A nanobody against a GNAT acetyltransferase domain protein

An arginine stood on one helix of the target, a long, positively charged side chain next to a patch of small alanines. The target was an acetyltransferase (GNAT) domain-containing protein from Sphingobacterium psychroaquaticum, and the binder was a nanobody of 113 residues. Nothing here was measured; every structure and every outcome was predicted.

Target sequence: MQRKELQIEQVAAPVTWHLRLEVMYPGGSLRDVQLPDDFEGVHFGAYLENTLVGVISLFPDGKVAQFRKFAVKEYYQGQGIGRALLATVLTFCQTNGIEQLWCHARTTAEGFYEQIGMRRVGDLFYRGTLTYYRMEIDV

Starting nanobody: QVQLQESGGGLVQAGGSLRLSCAASGNISSLDFMGWYRQAPGKEREFVAAIFVGDLLLYADSVKGRFTISRDNAKNTVYLQMNSLKPEDTAVYYCASGFFRYWGQGTQVTVSS

Here is the predicted structure of the unmutated complex.
């Protein structure tokens, strides 16, 4: 089987917006995917053969950071790209003195985050009809 | 529970080659990546290379073209072929899995000029 070499780079926030839209908010607009703090965040893009295939955005606050807008193009899912993006974020956290990484995960995605070592914290909560957990990992 | 065992470190002249091995045992069916990190004296631990499910590869820029990561699934072993070694590659090399959850003991690589 041919091995595929992934490239992961820190990118400007606008680089992430179209992929956020395509994967997370199909039929929406670019305004719907932009975050107020985008220009203060640290963003990563994953590329295969110069094609952007995944994104994740990190928002540090002291020794704690939240990631948001974690998305991999549907065609490329199941190939380890998401795990590679998270490994990159965790390495960034370690290098930059960040001691905890967290997110709000849909309850249906809890298993994925548990496999990478994140733990559920607190009770589930609702956003509309969807349920979420806060999930955390110590760095 | 996963156990990782590194081997293959040693002393080598600049320009030489080494092959590191990391054998995994335990509940390895739950692992979806294995990777190499290194730490030189007085420096922070840094990423070197990883292999993910589907044989997706990721390399640090400093080792691209010189190091090759590979996997033998029959032996549950990941290898790091290190060619064209430089003195700045001198470090303790650690095998890791489960992100930062499982670590091997480390193996010393020393590259002399």
């Amino acid at each position: 089987m041919q091995r595929k070499e992934l490239q992961i780079e820190q990118v400007a926030a606008p680089v992430t917006w179209h992929l956020r839209l395509e994967v997370m908010y199909p039929g929406g607009s670019l305004r719907d995917v932009q975050l107020p703090d985008d220009f203060e965040g640290v963003h990563f893009g994953a590329y295969l053969e110069n094609t952007l295939v995944g994104v994740i955005s990190l928002f540090p606050d002291g020794k704690v950071a939240q990631f948001r807008k974690f998305a991999v193009k549907e065609y490329y899912q199941g190939q380890g790209i998401g795990r590679a993006l998270l490994a990159t974020v965790l390495t960034f956290c370690q290098t930059n003195g960040i001691e905890q990484l967290w997110c709000h995960a849909r309850t249906t995605a809890e298993g994925f985050y548990e496999q990478i070592g994140m733990r559920r914290v607190g009770d589930l909560f609702y956003r509309g009809t969807l349920t979420y957990y806060r999930m955390e990992i110590d760095v | 529970q996963v156990q990782l065992q590194e081997s293959g470190g040693g002393l080598v002249q600049a320009g030489g080659s080494l092959r590191l091995s990391c054998a995994a045992s335990g509940n390895i069916s739950s692992l979806d990546f294995m990777g190499w990190y290194r730490q030189a004296p007085g420096k922070e631990r840094e990423f070197v290379a990883a292999i993910f499910v589907g044989d997706l590869l990721l390399y640090a820029d400093s080792v691209k073209g010189r190091f090759t990561i590979s996997r033998d699934n029959a032996k549950n072993t990941v290898y790091l072929q290190m060619n064209s070694l430089k003195p700045e590659d001198t470090a303790v090399y650690y095998c890791a899995s489960g992100f930062f959850r499982y670590w091997g003991q480390g193996t010393q690589v020393t590259v002399s000029s």

Residues were numbered sequentially along each chain, without an antibody numbering scheme. The arginine, R83, formed a salt bridge with D32 in the nanobody's CDR1 and also lay against F52 of CDR2 and F99 of CDR3. Further along CDR2, binder residues 56 to 59 ran beside the target's N-terminal segment. Each new design made one edit to the incumbent, the best design up to that point, and was compared with it.

The first design changed D to I at position 32, and its predicted affinity was far lower. The aspartate had both rested against target R83 and paired with its charge. With isoleucine, the nanobody could not be placed on the target with confidence. A branched hydrocarbon offers a guanidinium group neither an opposite charge nor a hydrogen bond, which probably accounted for the loss.

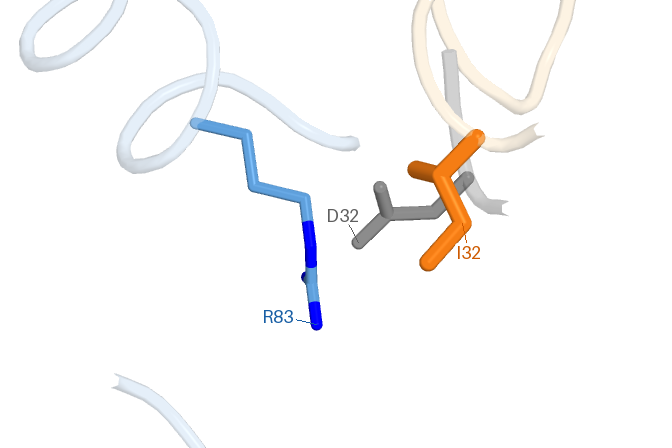
D to I at position 32 beside target R83, with the old side chain in gray, the new one in orange and the target residue in blue. These views use one predicted model apiece and draw its polar contacts as dashes; the text goes by what most predictions agree on, which may be fewer bonds.

With F to L at position 52, the design scored below the incumbent. The phenylalanine had lain against target R83 and A84, whereas leucine touched G80 and A84. Its neighbours shifted too: binder F33 met A84, binder G54 made a backbone hydrogen bond with Q79, and binder L56 exchanged L6 and G80 for L48. These new contacts apparently did not replace a flat ring set against the arginine.

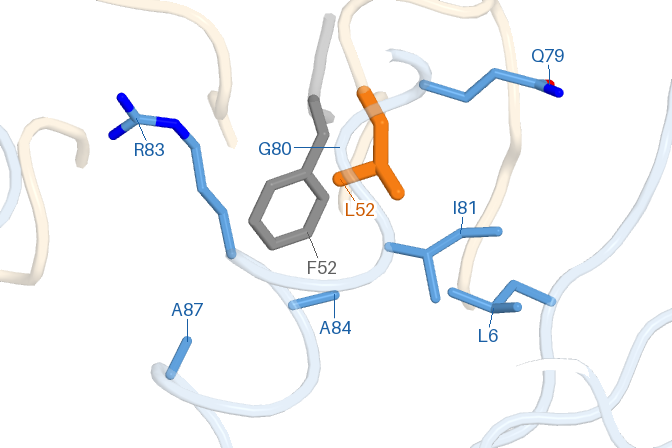
F to L at position 52, with target residues including G80, R83 and A84.

Changing L to K at position 57 lowered the predicted affinity. This CDR2 residue kept its backbone hydrogen bonds to target K4 and L6, but no longer lay against R3. Elsewhere, binder Y37 gained a hydrogen bond to target T91 and binder F52 reached A87. The lost packing, or a new positive charge near the target's R3 and K4, may have outweighed those gains.

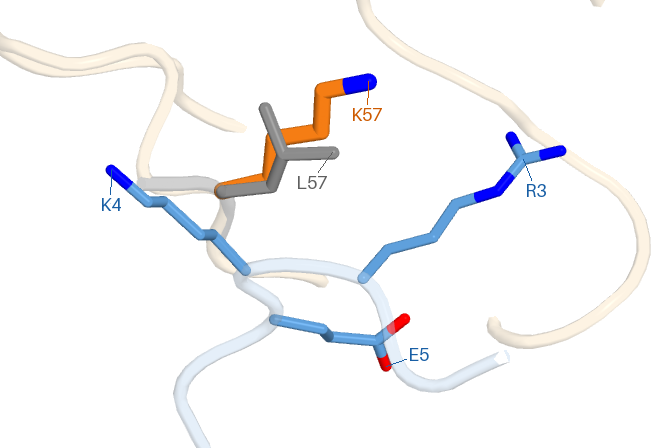
L to K at position 57, alongside target R3, K4 and E5.

An edit of V to L at position 53 left the predicted affinity about the same, and the incumbent was retained. The valine had only grazed the target loop of G78, Q79 and G80, and leucine found no consistent partner. There seemed to be little contact to lose at this part of CDR2.

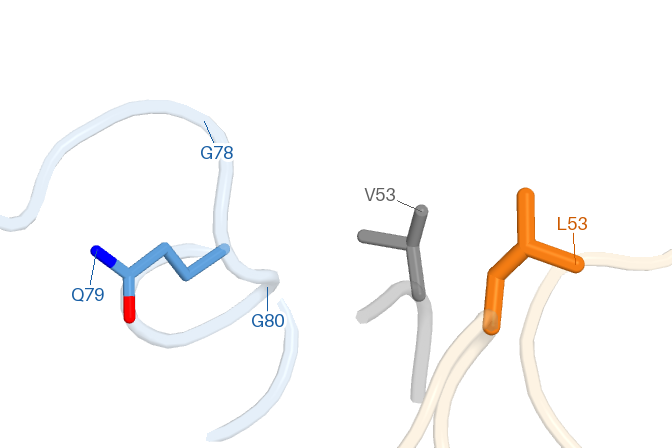
V to L at position 53, near target G78, Q79 and G80.

The design carrying L to F at position 58 scored far below the incumbent. The CDR2 leucine had rested on I8, in a strand of the target, and the edited nanobody had no reliable modelled placement. Both side chains are hydrophobic, so the larger, more rigid shape of the ring was the likelier difficulty.

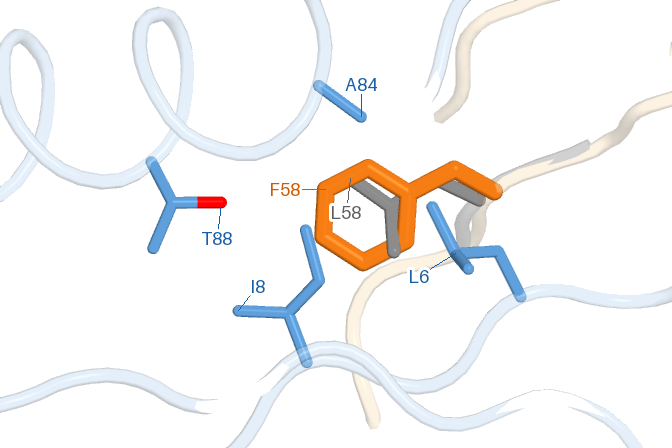
L to F at position 58, with target L6, I8, A84 and T88.

For D to Y at position 32, predicted affinity was lower. Tyrosine still lay against target R83 and also reached Q115, but the salt bridge was gone. An aromatic ring can associate with arginine, which might explain why this edit cost less than isoleucine had, although it appeared to be only a partial substitute for a negative charge.

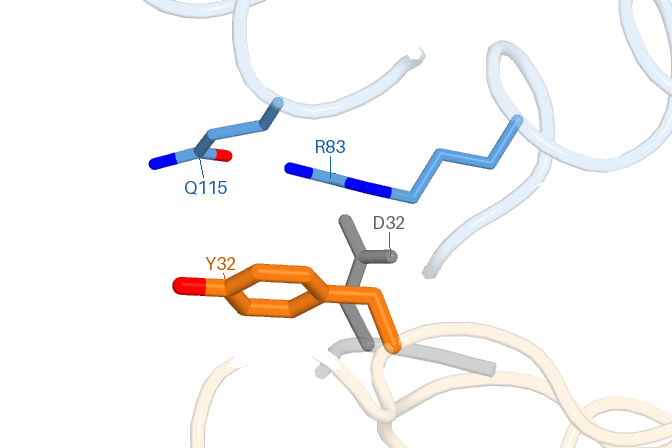
D to Y at position 32, with target R83 and Q115.

A change of D to R at position 32 put the design far below the incumbent. In place of the salt bridge to target R83, it offered a second positive charge, and no dependable bound arrangement emerged. Repulsion was a reasonable inference. Hydrophobic, aromatic and basic replacements had now all fallen short of the aspartate.

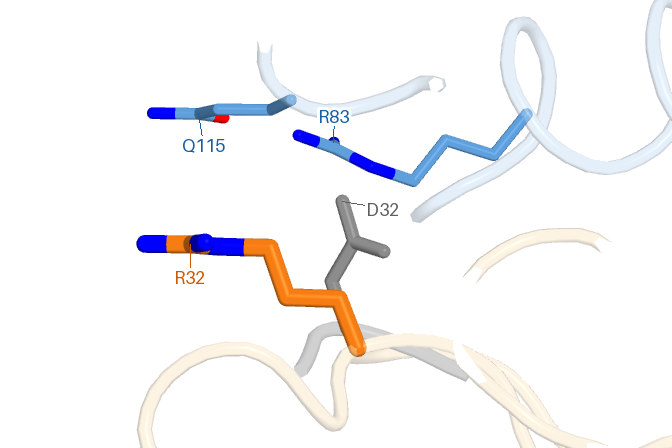
D to R at position 32, with target R83 and Q115.

In CDR3, F to Y at position 100 gave a lower predicted affinity. Tyrosine preserved the contact with target L90, added one with Q94 and formed hydrogen bonds to T91, including its backbone. Across the interface, binder framework residue K64 lost its hydrogen bond to target Q7. The local gains did not explain the decline, though fitting in the longer side chain may have shifted the nanobody unfavorably.

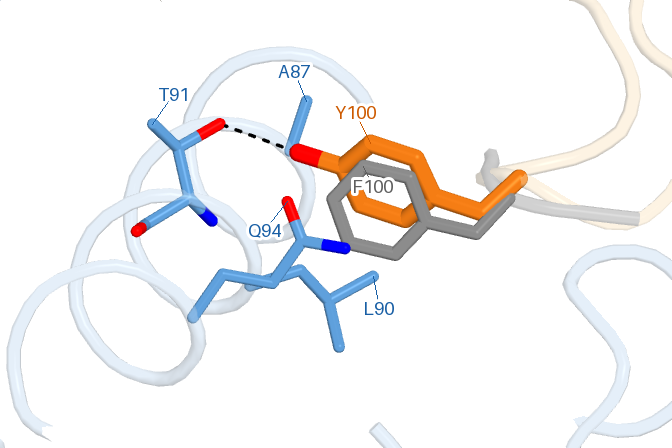
F to Y at position 100, beside target A87, L90, T91 and Q94.

After an edit of L to Y at position 58, predicted affinity was much lower. Where leucine had settled against target I8, tyrosine yielded no trustworthy model of the complex. The similar result with phenylalanine suggested that the trouble lay in the ring more than in the hydroxyl group.

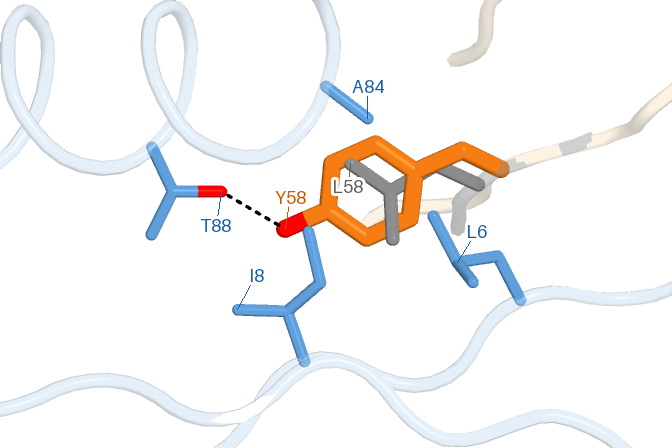
L to Y at position 58, with target L6, I8, A84 and T88.

The design with F to K at position 99 scored far below the incumbent. The phenylalanine had covered a broad, mostly nonpolar patch made of target R83, L86, A87, L90 and I116. With lysine, the nanobody's position became uncertain. A flexible, charged chain was presumably a poor cover for that surface, especially so close to the arginine.

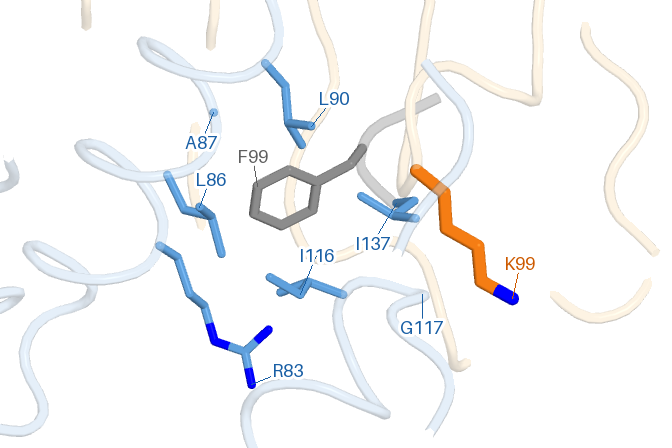
F to K at position 99, with target residues including R83, L86, A87, L90 and I116.

Editing L to N at position 56 sharply lowered the predicted affinity. This CDR2 leucine had sat among target K4, L6, G80 and I81, bridging the N-terminal segment and the beginning of the helix. The asparagine design produced no convincing bound structure. Asparagine is roughly similar in outline but polar, so the site probably depended on hydrophobic packing.

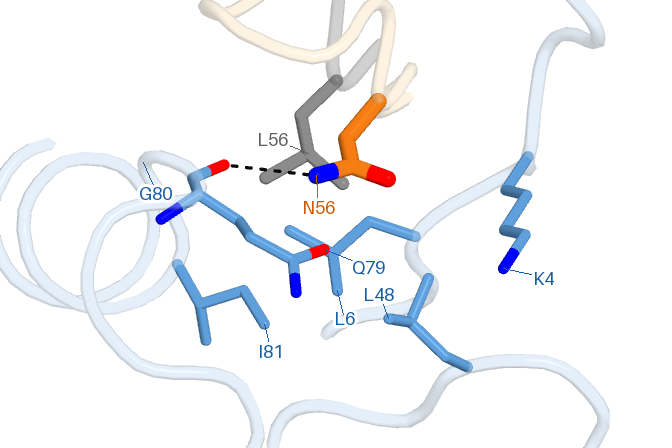
L to N at position 56, among target K4, L6, L48, Q79, G80 and I81.

With I to V at position 51, the design scored about level with the incumbent and was not carried forward. Neither side chain at this CDR2 position kept up any contact with the target, consistent with the negligible effect of removing one carbon.

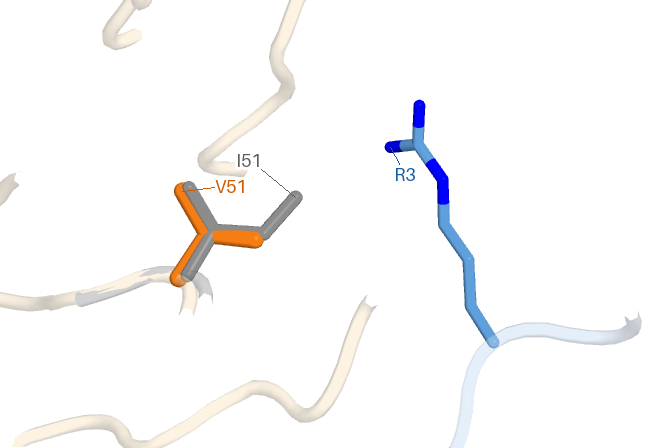
I to V at position 51, with target R3.

A change of G to K at position 54 raised the predicted affinity, and this design became the incumbent. The CDR2 glycine had made no lasting contact, and lysine only brushed target Q2 and G78. Binder L58, however, gained packing against target L6. The edit may have helped seat the loop, but such light contacts left the cause unclear.

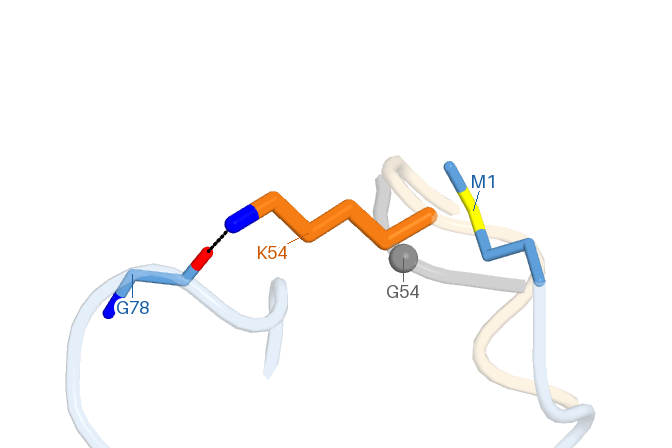
G to K at position 54, near target M1 and G78.

On the K54 background, F to I at position 52 scored below the incumbent. Phenylalanine had by then been touching target R83, A84 and A87. Isoleucine held on to R83 and A84, while binder F33 took up contact with A87. Both aliphatic replacements had given up part of the ring's footprint, suggesting that its broad face suited this stretch of helix.

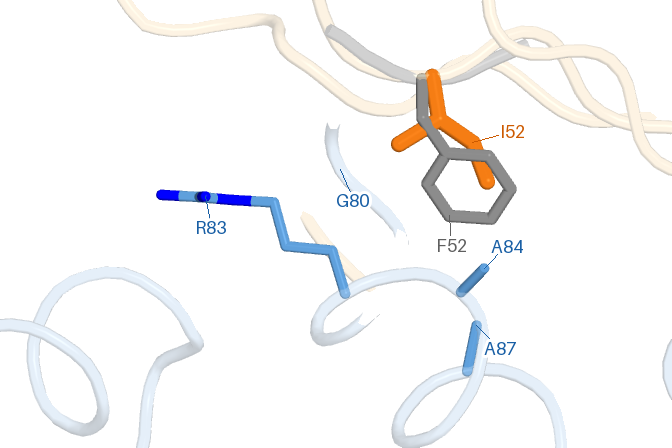
F to I at position 52, beside target G80, R83, A84 and A87.

The edit F to L at position 100 gave a higher predicted affinity and joined K54 in the incumbent. Phenylalanine had rested on target L90 alone, whereas leucine lay against L90, T91 and Q94, although binder F99 lost its contact with target L86. The smaller, branched side chain seemed to follow the helix surface better than either aromatic ring, without needing the hydrogen bonds that tyrosine had made.

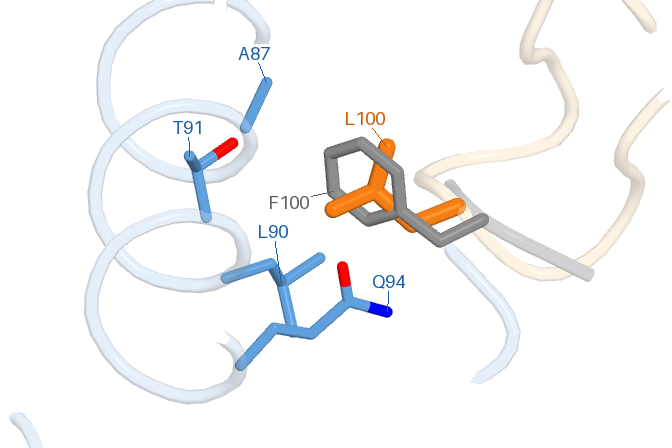
F to L at position 100, beside target A87, L90, T91 and Q94.

When L to F at position 58 was tried with K54 and L100 in place, the design scored far below the incumbent. This time a bound structure could be read. The ring kept the leucine's contact with target I8 and added A84, but binder F52 lost A87 and binder L100 lost Q94. The extra bulk may have wedged the nanobody away from the helix.

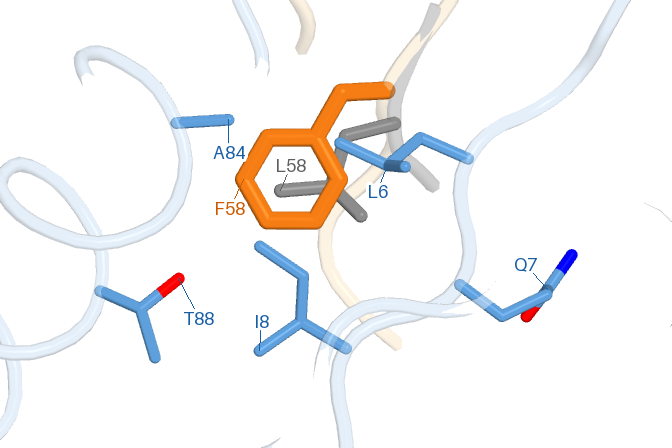
L to F at position 58, with target L6, Q7, I8, A84 and T88.

A design with F to Y at position 99 scored above the incumbent and replaced it. The ring stayed against target R83, A87 and I116, gave up L90, and added a hydrogen bond to R83. Binder V53 also came to rest on that arginine. Unlike lysine, tyrosine preserved the aromatic cover while giving R83 a polar partner, a plausible source of the gain.

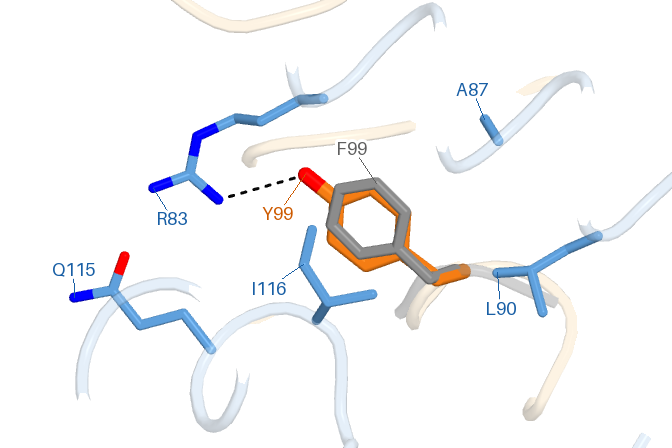
F to Y at position 99, with target R83, A87, L90, Q115 and I116.

For L to F at position 56, predicted affinity was far lower than the incumbent's. Leucine had fitted among target K4, L6, G80 and I81, and with phenylalanine the complex could not be modelled with confidence. Taken with the asparagine result, this suggested a recess that selected for size and shape as well as for nonpolar character.

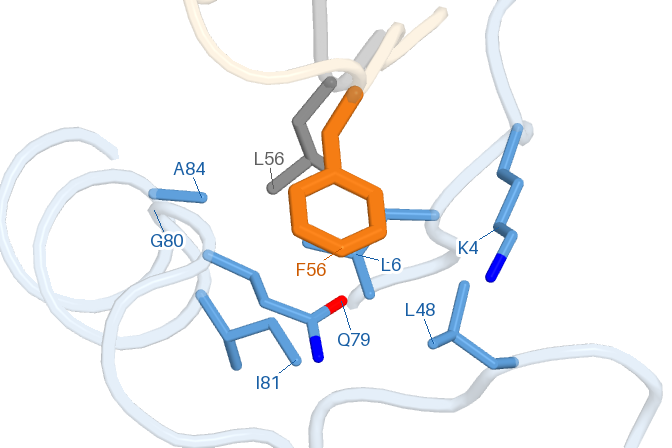
L to F at position 56, among target residues including K4, L6, G80 and I81.

The best design overall carried three edits: G to K at position 54, F to L at position 100 and F to Y at position 99. It scored far above the starting nanobody, and its interface was predicted with confidence.

Final nanobody: QVQLQESGGGLVQAGGSLRLSCAASGNISSLDFMGWYRQAPGKEREFVAAIFVKDLLLYADSVKGRFTISRDNAKNTVYLQMNSLKPEDTAVYYCASGYLRYWGQGTQVTVSS

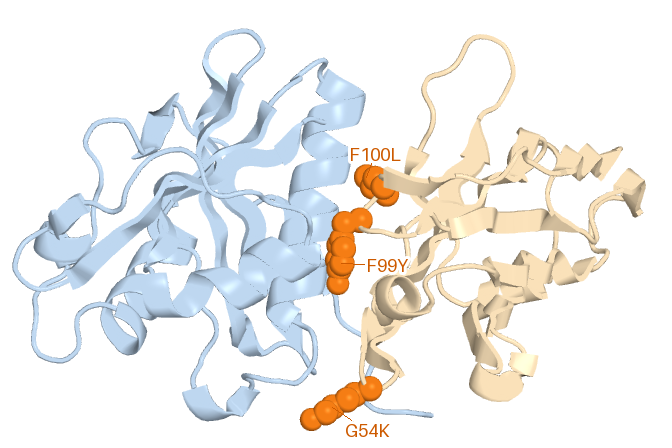
The whole final complex, with the target in pale blue, the binder in pale orange and the side chains that differ from the start as orange spheres.

The predictions favored a binder that surrounded target R83 with complementary chemistry: aspartate at position 32 for the salt bridge, phenylalanine at 52 to cover the adjoining helix, and tyrosine at 99 to combine packing with a hydrogen bond. Further along that helix, they preferred leucine at binder position 100 to either aromatic residue tried. Binder F33 and Y37 also met the helix in the final model, at A87 and T91 respectively, though neither was edited.

Along the target's N-terminal segment, the predictions favored leucines at binder positions 56, 57 and 58, with 56 and 58 supplying close hydrophobic packing and 57 pairing its backbone with target K4 and L6. Lysine was preferred to glycine at 54, and in the final model it formed a hydrogen bond to the backbone of target G78. Conservative edits at 51 and 53 made little difference. The changes to avoid were loss of the acid at 32 or the ring at 52, positive charge at 32, 57 or 99, a polar side chain at 56, and aromatic bulk at 56 or 58.